# A Five-Helix Minibinder on an Archaeal Zinc Ribbon Protein: Contacts Residue by Residue

## The starting design and how it sits

The target is a zinc ribbon domain-containing protein from a Candidatus Woesearchaeota archaeon; the chain used here may be one domain of it. The binder is a 73-residue minibinder with five helices.

Target sequence: MRVEYKQKCVRCKKNFVIVTRNTPYPTCHECQKGQMEKEITDPEMKKFFDIPEKFYTENQFLRNIKISYARYGQLTEKQRSAFEKTVIKMKEAKE

Starting binder sequence: SDGLSAEEQKKIMFQIHEENKDLSEEGVAALVKERFSDRELRRIIKAMTDDDVERNYNVFGNNLAPYWTEDDG

A model of the two together, with the target as the first chain:
Amino acid sequence: MRVEYKQKCVRCKKNFVIVTRNTPYPTCHECQKGQMEKEITDPEMKKFFDIPEKFYTENQFLRNIKISYARYGQLTEKQRSAFEKTVIKMKEAKE
Amino acid sequence: SDGLSAEEQKKIMFQIHEENKDLSEEGVAALVKERFSDRELRRIIKAMTDDDVERNYNVFGNNLAPYWTEDDG
């Protein structure tokens, strides 16, 4: 049986995040949102990151990929593949 | 070398965190950068499954990011 539990964000020490496995550095959306604010101008990447906002609120891996794109202006195929797989898993879990 | 595969090196990378859980995200990434050369880190990243990629980000954050973007060429 898979168990979900809450842990405090390691940055603010205030917000709780839901974790399901080894997430040693749980980080809340609020602490990371500023790093994702850079405008995305590439139409294909705008569409790539156009997923429900709740997914970003709930999943720090998705936020970290978006932050990587904001910083470097590109993603590798492995980053894109893992991001898309996670989005599919989250869509399936909500249905 | 001792014949370590990229898969074995990947396991060692994650084991460094398992042995140093008192360190910050940045601290454990620094130990990984001390243990592995840039070439080895890129080799490990190329060997990652989708689950490994997620774990990498959950454990190291974006502290290994240069080894992701420079290998996109």

Structures and outcomes alike are computed: each verdict on binding comes from a predicted interface, not from an experiment.

In the starting model, the binder's fourth helix carries much of the contact. Its V53, E54 and Y57 meet F61 on the target, and Y57 also reaches target N64 and I65 and hydrogen bonds with Q79. Binder D50 and D51 face the target's second contact helix, where D50 bonds with S81 and D51 forms a salt bridge with K89. Binder H17, E25 and V28 gather around target Y25. At the other end, binder A65 touches target Y72 and W68 lies against Q79. The backbones of binder K46 and M48 both hydrogen bond to target K78.

## The fourth helix and the loop before it

The first variant is Y57W, a change at the tyrosine that touches target F61, N64 and I65 and bonds with Q79. Computed binding goes down sharply, and the running best remains the starting design. W57 still lies on F61 and I65 and gains contact with S68 and Q79, but the side-chain hydrogen bond to Q79 is gone. Losing the tyrosine's hydroxyl is a likely part of the cost, since tryptophan's extra aromatic surface doesn't make up for it.

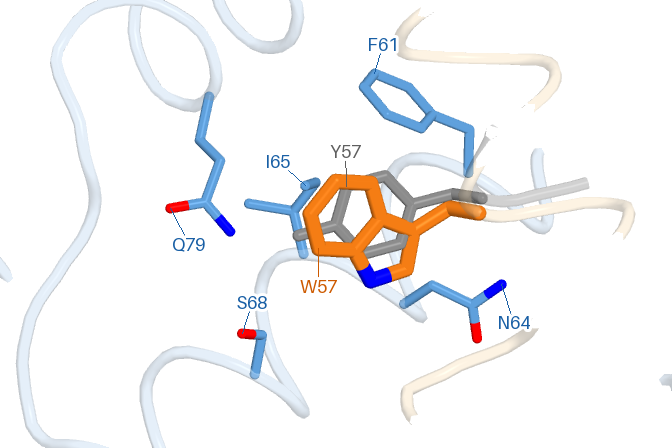
Y57W, with the old side chain in gray, the new one in orange and target residues F61, N64, I65, S68 and Q79 in blue. Each close-up shows one of several predicted models, with close polar atoms joined by dashes; the discussion ignores those that don't recur across predictions.

The next variant pairs E18S, on helix 1 and away from the target, with M48I, in the loop before helix 4, where the M48 backbone bonds to target K78. It scores far below the running best, which stays in place. I48 keeps that backbone bond, and S18 is as remote as E18 was. The visible losses lie elsewhere: binder D50 no longer touches target A82 and K85, and N62 drops its bond to the backbone of N64. A small shift of the binder may be involved, but the contacts don't show which change causes it.

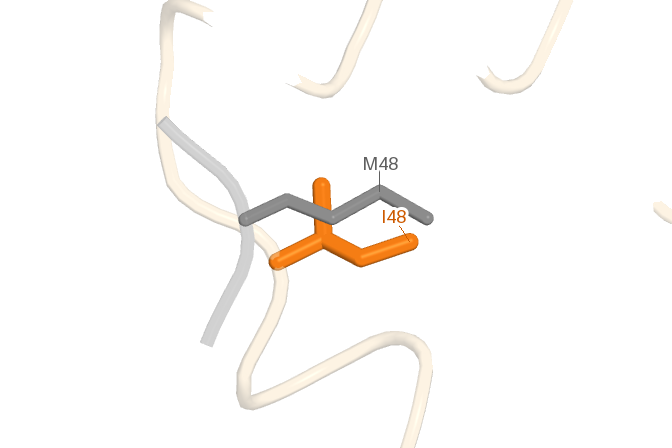
M48I in the loop before helix 4, where no target residue is close enough to be drawn.

Y57V puts a small, branched side chain in place of the same tyrosine. The variant scores far below the running best, which is still the starting design. V57 touches F61, N64 and I65 just as the tyrosine did, yet the bond to Q79 is missing again. New contacts from binder H17 and D51 don't rescue the score. Valine has neither the ring nor the hydroxyl, so the loss fits a need for the polar group as well as for greasy contact.

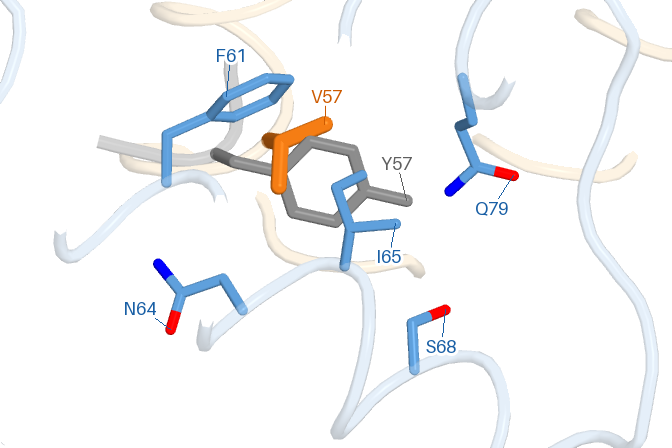
Y57V beside target residues F61, N64, I65, S68 and Q79.

## The tail and the helices beside it

T69I falls in the loop after helix 5, where T69 only grazes target Y72, Q74 and T76. Computed binding goes up, and I69 is carried forward in the new running best. The isoleucine rests firmly against Y72 and Q74. Its larger hydrophobic side chain probably suits the aromatic face of Y72 better than threonine does.

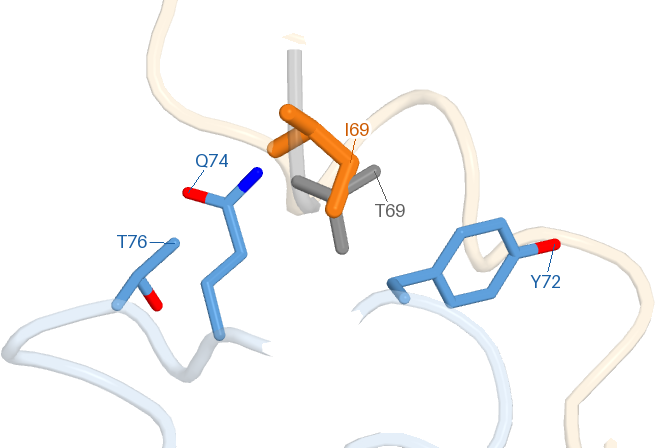
T69I beside target residues Y72, Q74 and T76.

Two changes on helix 4 come together next: V53L, at a valine touching target F61 and A82, and E54Y, at a glutamate that touches F61 and forms a salt bridge with K89. The variant lands far below the running best, so neither change is kept. The model settles on no reliable placement for this binder, so there are no new contacts to read. The pair doesn't show which change does the harm.

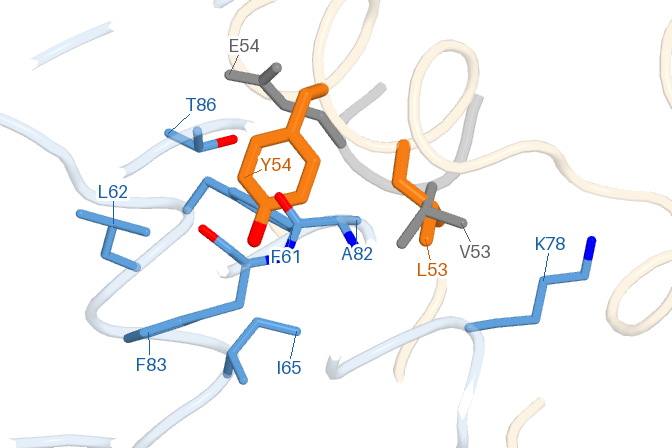
V53L and E54Y laid onto the earlier design's pose, near target residues F61, L62, I65, K78, A82, F83 and T86.

W68F trims the large aromatic on helix 5 that lies against target Q79. This one scores above the running best and replaces it, so F68 joins I69. The phenylalanine touches K78 as well as Q79. Elsewhere, binder D50 gains a bond to the backbone of A82 and P66 meets Y72, while N58 and A65 each give up a contact. The smaller ring may simply fit this spot more easily.

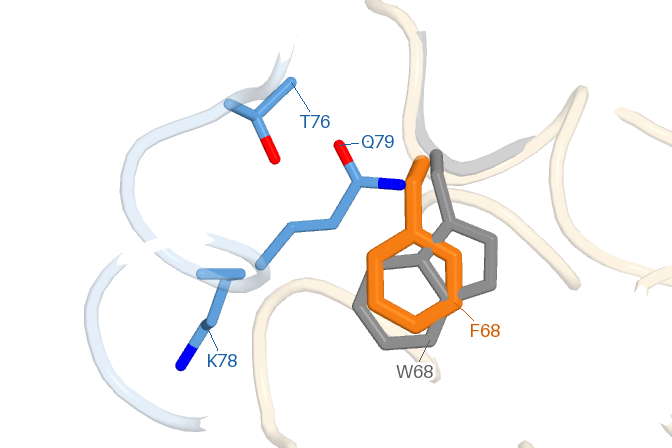
W68F beside target residues T76, K78 and Q79.

## The fourth helix and the second

E54I removes the negative charge from the residue that touches target F61. The outcome is level with the running best, and E54 stays. I54 still touches F61, although binder D51 loses its salt bridge with K89 and D50 its bond to the backbone of A82. Isoleucine's hydrophobic match with F61 may offset those losses.

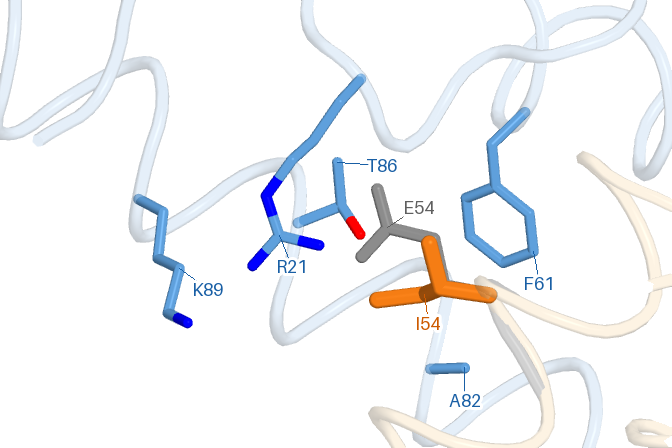
E54I beside target residues R21, F61, A82, T86 and K89.

V53L now appears by itself, at the valine in contact with target F61 and A82. Computed binding drops a long way, and V53 is retained. L53 leaves both residues and touches K78 instead, and binder D50 loses its contacts with S81 and the backbone of A82. Leucine's different shape seems not to fit between F61 and A82. This also makes V53L a sufficient explanation for the earlier pair with E54Y, though it doesn't clear the tyrosine.

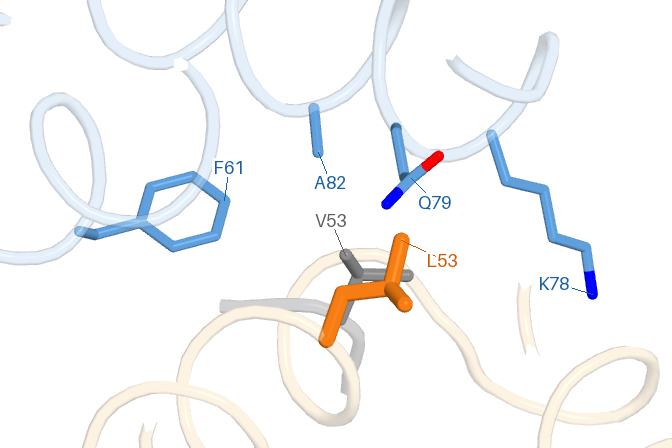
V53L beside target residues F61, K78, Q79 and A82.

On helix 2, E25Q swaps a charged side chain for a neutral one of similar size, at a residue resting on target Y25. The score barely moves, and the running best keeps E25. Q25 makes the same contact, and the only listed loss is D50's bond to the backbone of A82. The charge at this position appears to matter little.

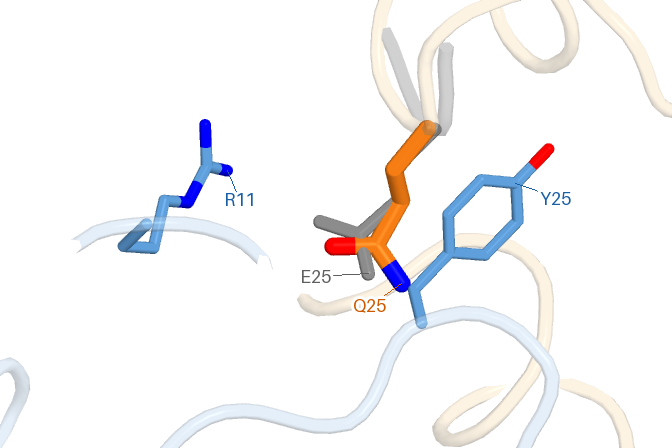
E25Q beside target residues R11 and Y25.

The following variant joins E25S, at that same contact with target Y25, to I69G, which strips the side chain that touches Y72 and Q74. It comes out about even with the running best, which is not replaced. S25 still touches Y25, while G69 has only a faint contact with T76. New hydrogen bonds from binder H17, Y57 and N58 may compensate for the lost isoleucine, so its contacts look helpful but not essential.

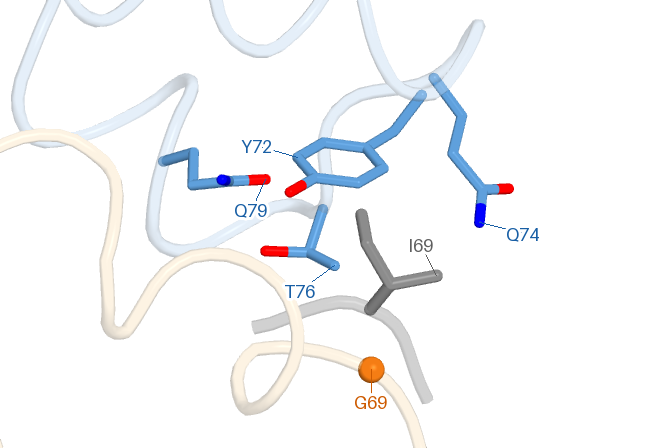
I69G beside target residues Y72, Q74, T76 and Q79.

## The fourth helix and the strand of contacts to K78

Y57M tries a long, flexible, hydrophobic side chain where the tyrosine touches target F61, N64 and I65 and bonds with Q79. It falls far short of the running best, and Y57 is kept. M57 covers the same three residues and adds a backbone bond to N64, but has no side-chain bond to Q79. That bond is absent from the tryptophan and valine variants too, which makes it the most consistent explanation.

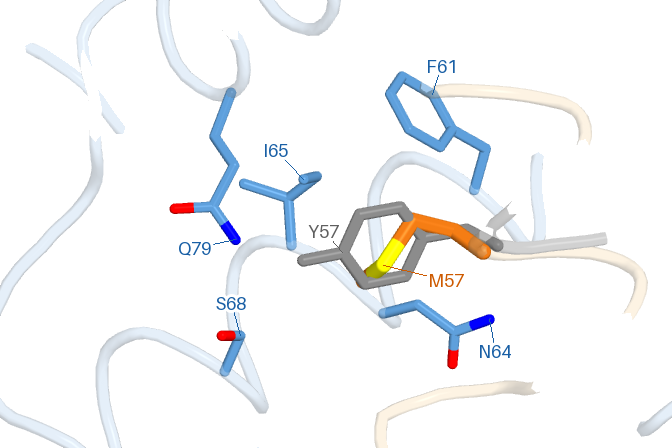
Y57M beside target residues F61, N64, I65, S68 and Q79.

V53I, at the valine on target F61 and A82, is combined with F68Y, at the phenylalanine on K78 and Q79. The pair scores below the running best, by a plain but not extreme margin, and neither change is carried on. I53 keeps both of its contacts. Y68 keeps Q79 but loses K78, and D50 drops its bond to the backbone of A82. Either change could be responsible.

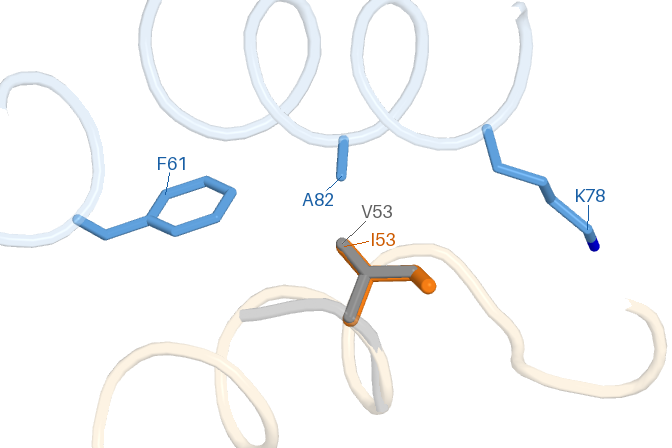
V53I beside target residues F61, K78 and A82.

K46E reverses the charge on a helix 3 residue whose backbone bonds to target K78, and it is paired with Y57M at the tyrosine described above. Computed binding goes down heavily, and the running best is unchanged. No dependable pose emerges, so contacts can't be compared. Y57M is already costly alone, which leaves the effect of K46E unknown.

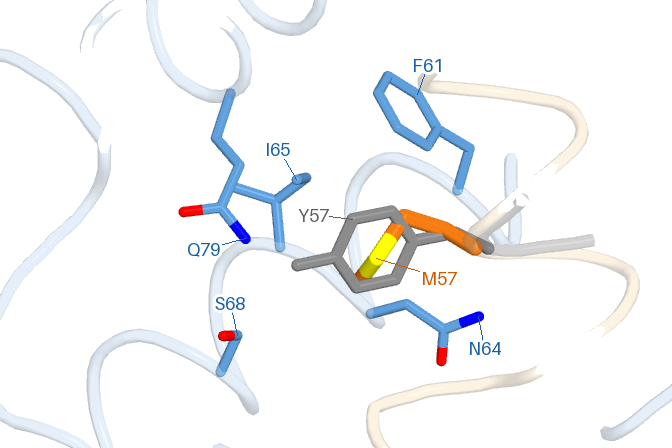
Y57M, from the pair with K46E, beside target residues F61, N64, I65, S68 and Q79.

## The fifth helix and the turn before it

N62F replaces an asparagine whose side chain bonds to the backbone of target N64. The variant scores below the running best, and N62 stays. F62 touches N64 and I67, and binder Y57, N58 and V59 all pick up contacts, yet the total is still worse. Phenylalanine's side chain can't form the hydrogen bond that asparagine makes, a loss the added contacts apparently don't repay.

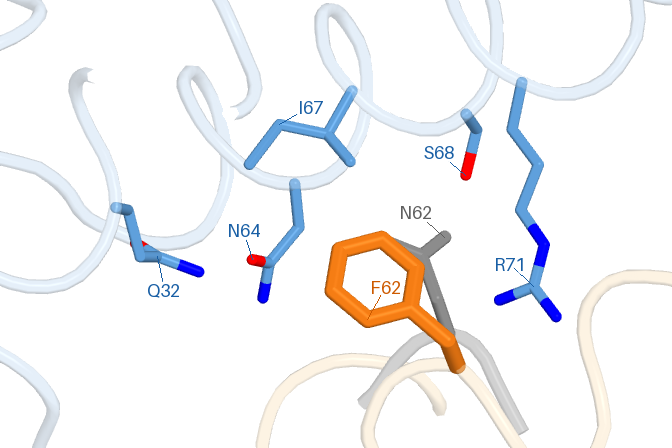
N62F beside target residues Q32, N64, I67, S68 and R71.

G61P, in the turn where G61 lightly brushes target N64, comes with P66S, at the proline touching Y72. The result is far below the running best, and both original residues remain. The modelled binder has no trustworthy position on the target. Proline is much more rigid than glycine and may disturb the turn, but the pair can't separate that from the loss of P66.

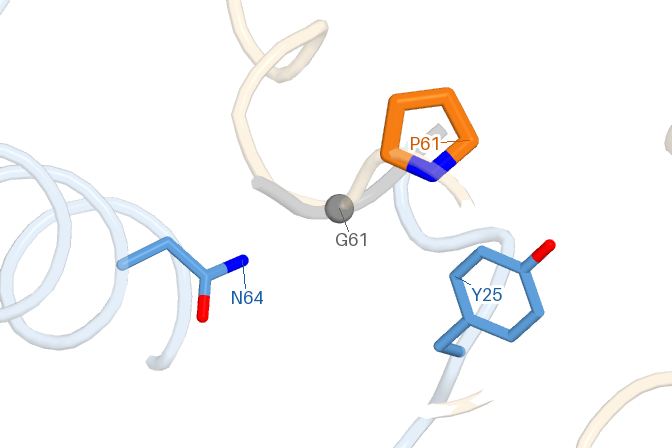
G61P beside target residues Y25 and N64.

K46R keeps the positive charge at the residue whose backbone bonds to target K78, and P66E puts a negative charge at the proline touching Y72. Computed binding goes up, and R46 and E66 both enter the new running best. The listed contacts are the same as before: R46 keeps its backbone bond, and E66 still touches Y72. They don't explain the gain, and the two changes can't be given separate credit.

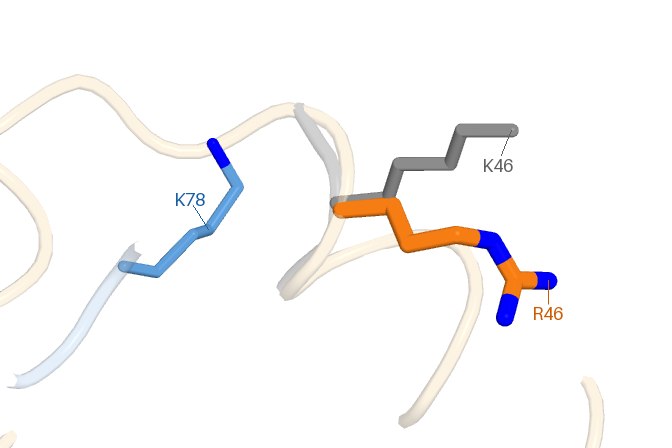
K46R beside target residue K78.

## The second helix and the aromatic on the fifth

E25S returns, now with V28F; both original residues touch target Y25. The variant sits far below the running best, so E25 and V28 are kept. S25 and F28 both still touch Y25, and S25 adds a backbone bond to it. Since E25S is harmless beside I69G, the bulkier F28 is the likelier problem, though this pair doesn't prove it.

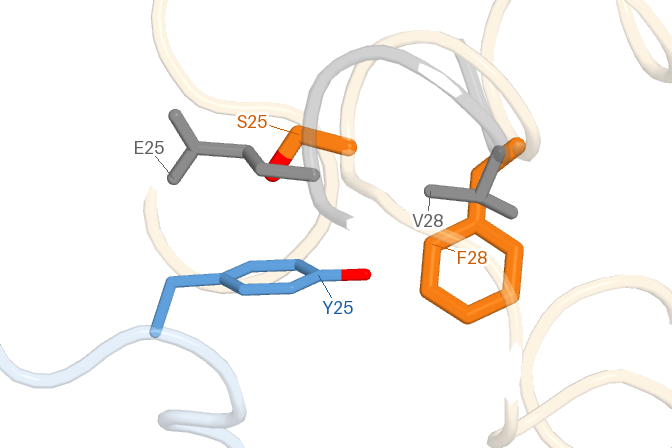
E25S and V28F beside target residue Y25.

F68Y by itself adds a hydroxyl to the ring touching target K78 and Q79. It draws level with the running best and is not adopted. Y68 keeps both contacts, so the extra polar group seems neither to help nor to hurt. That shifts suspicion for the earlier pair towards V53I, although the two backgrounds differ.

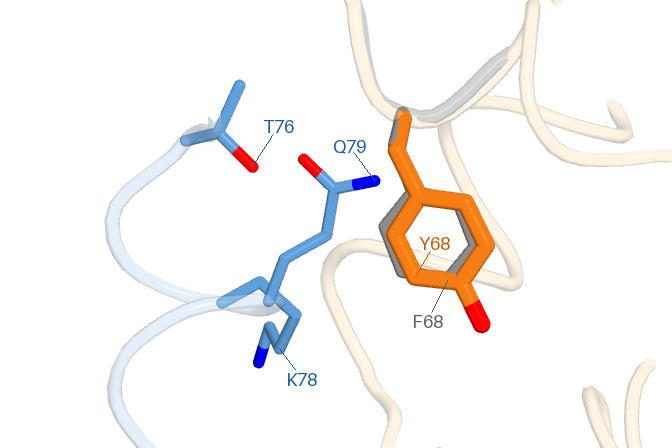
F68Y beside target residues T76, K78 and Q79.

The overall best is therefore the design carrying T69I, W68F, K46R and P66E. It scores far above the starting design, and its predicted interface is confident.

Final binder sequence: SDGLSAEEQKKIMFQIHEENKDLSEEGVAALVKERFSDRELRRIIRAMTDDDVERNYNVFGNNLAEYFIEDDG

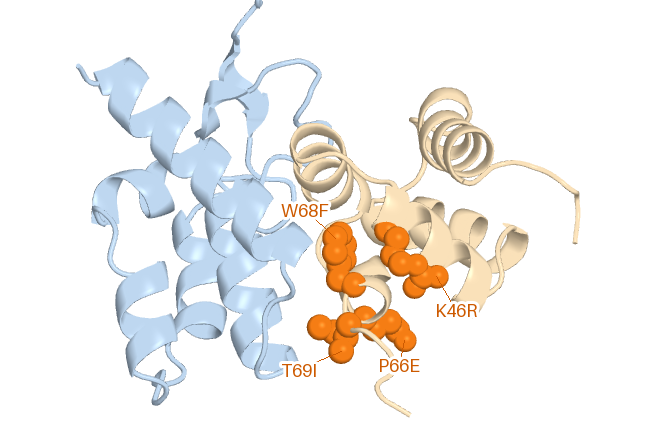
The whole final complex, with the target in pale blue, the binder in pale orange and the side chains that differ from the start as orange spheres.

## What this target wants from a binder

The predictions favor a fourth helix that fits the target closely. Position 57 wants tyrosine: tryptophan, valine and methionine all keep some hydrophobic contact, but all lose the bond to target Q79 and score far lower. Position 53 wants valine against F61 and A82. Leucine is costly there alone, and isoleucine is doubtful, having been tried only with F68Y. Position 54 is more forgiving, since isoleucine does as well as glutamate.

On the fifth helix, position 62 favors a side chain that can hydrogen bond to the backbone of N64, as asparagine does. Position 68 favors a phenylalanine-sized aromatic against K78 and Q79, with tyrosine about equal. Isoleucine at 69 improves on threonine beside Y72 and Q74, but the even result for glycine, paired with E25S, argues against treating it as indispensable.

Near target Y25, position 25 tolerates glutamine, and apparently serine, while V28 is best left small until phenylalanine is tested alone. Arginine at 46 and glutamate at 66 are favored as a pair only. The predictions also advise caution with proline at 61 and isoleucine at 48, each seen only alongside another change. Binder D50 and D51, which face target S81, K85 and K89, were never varied, so their importance is inferred from contacts alone.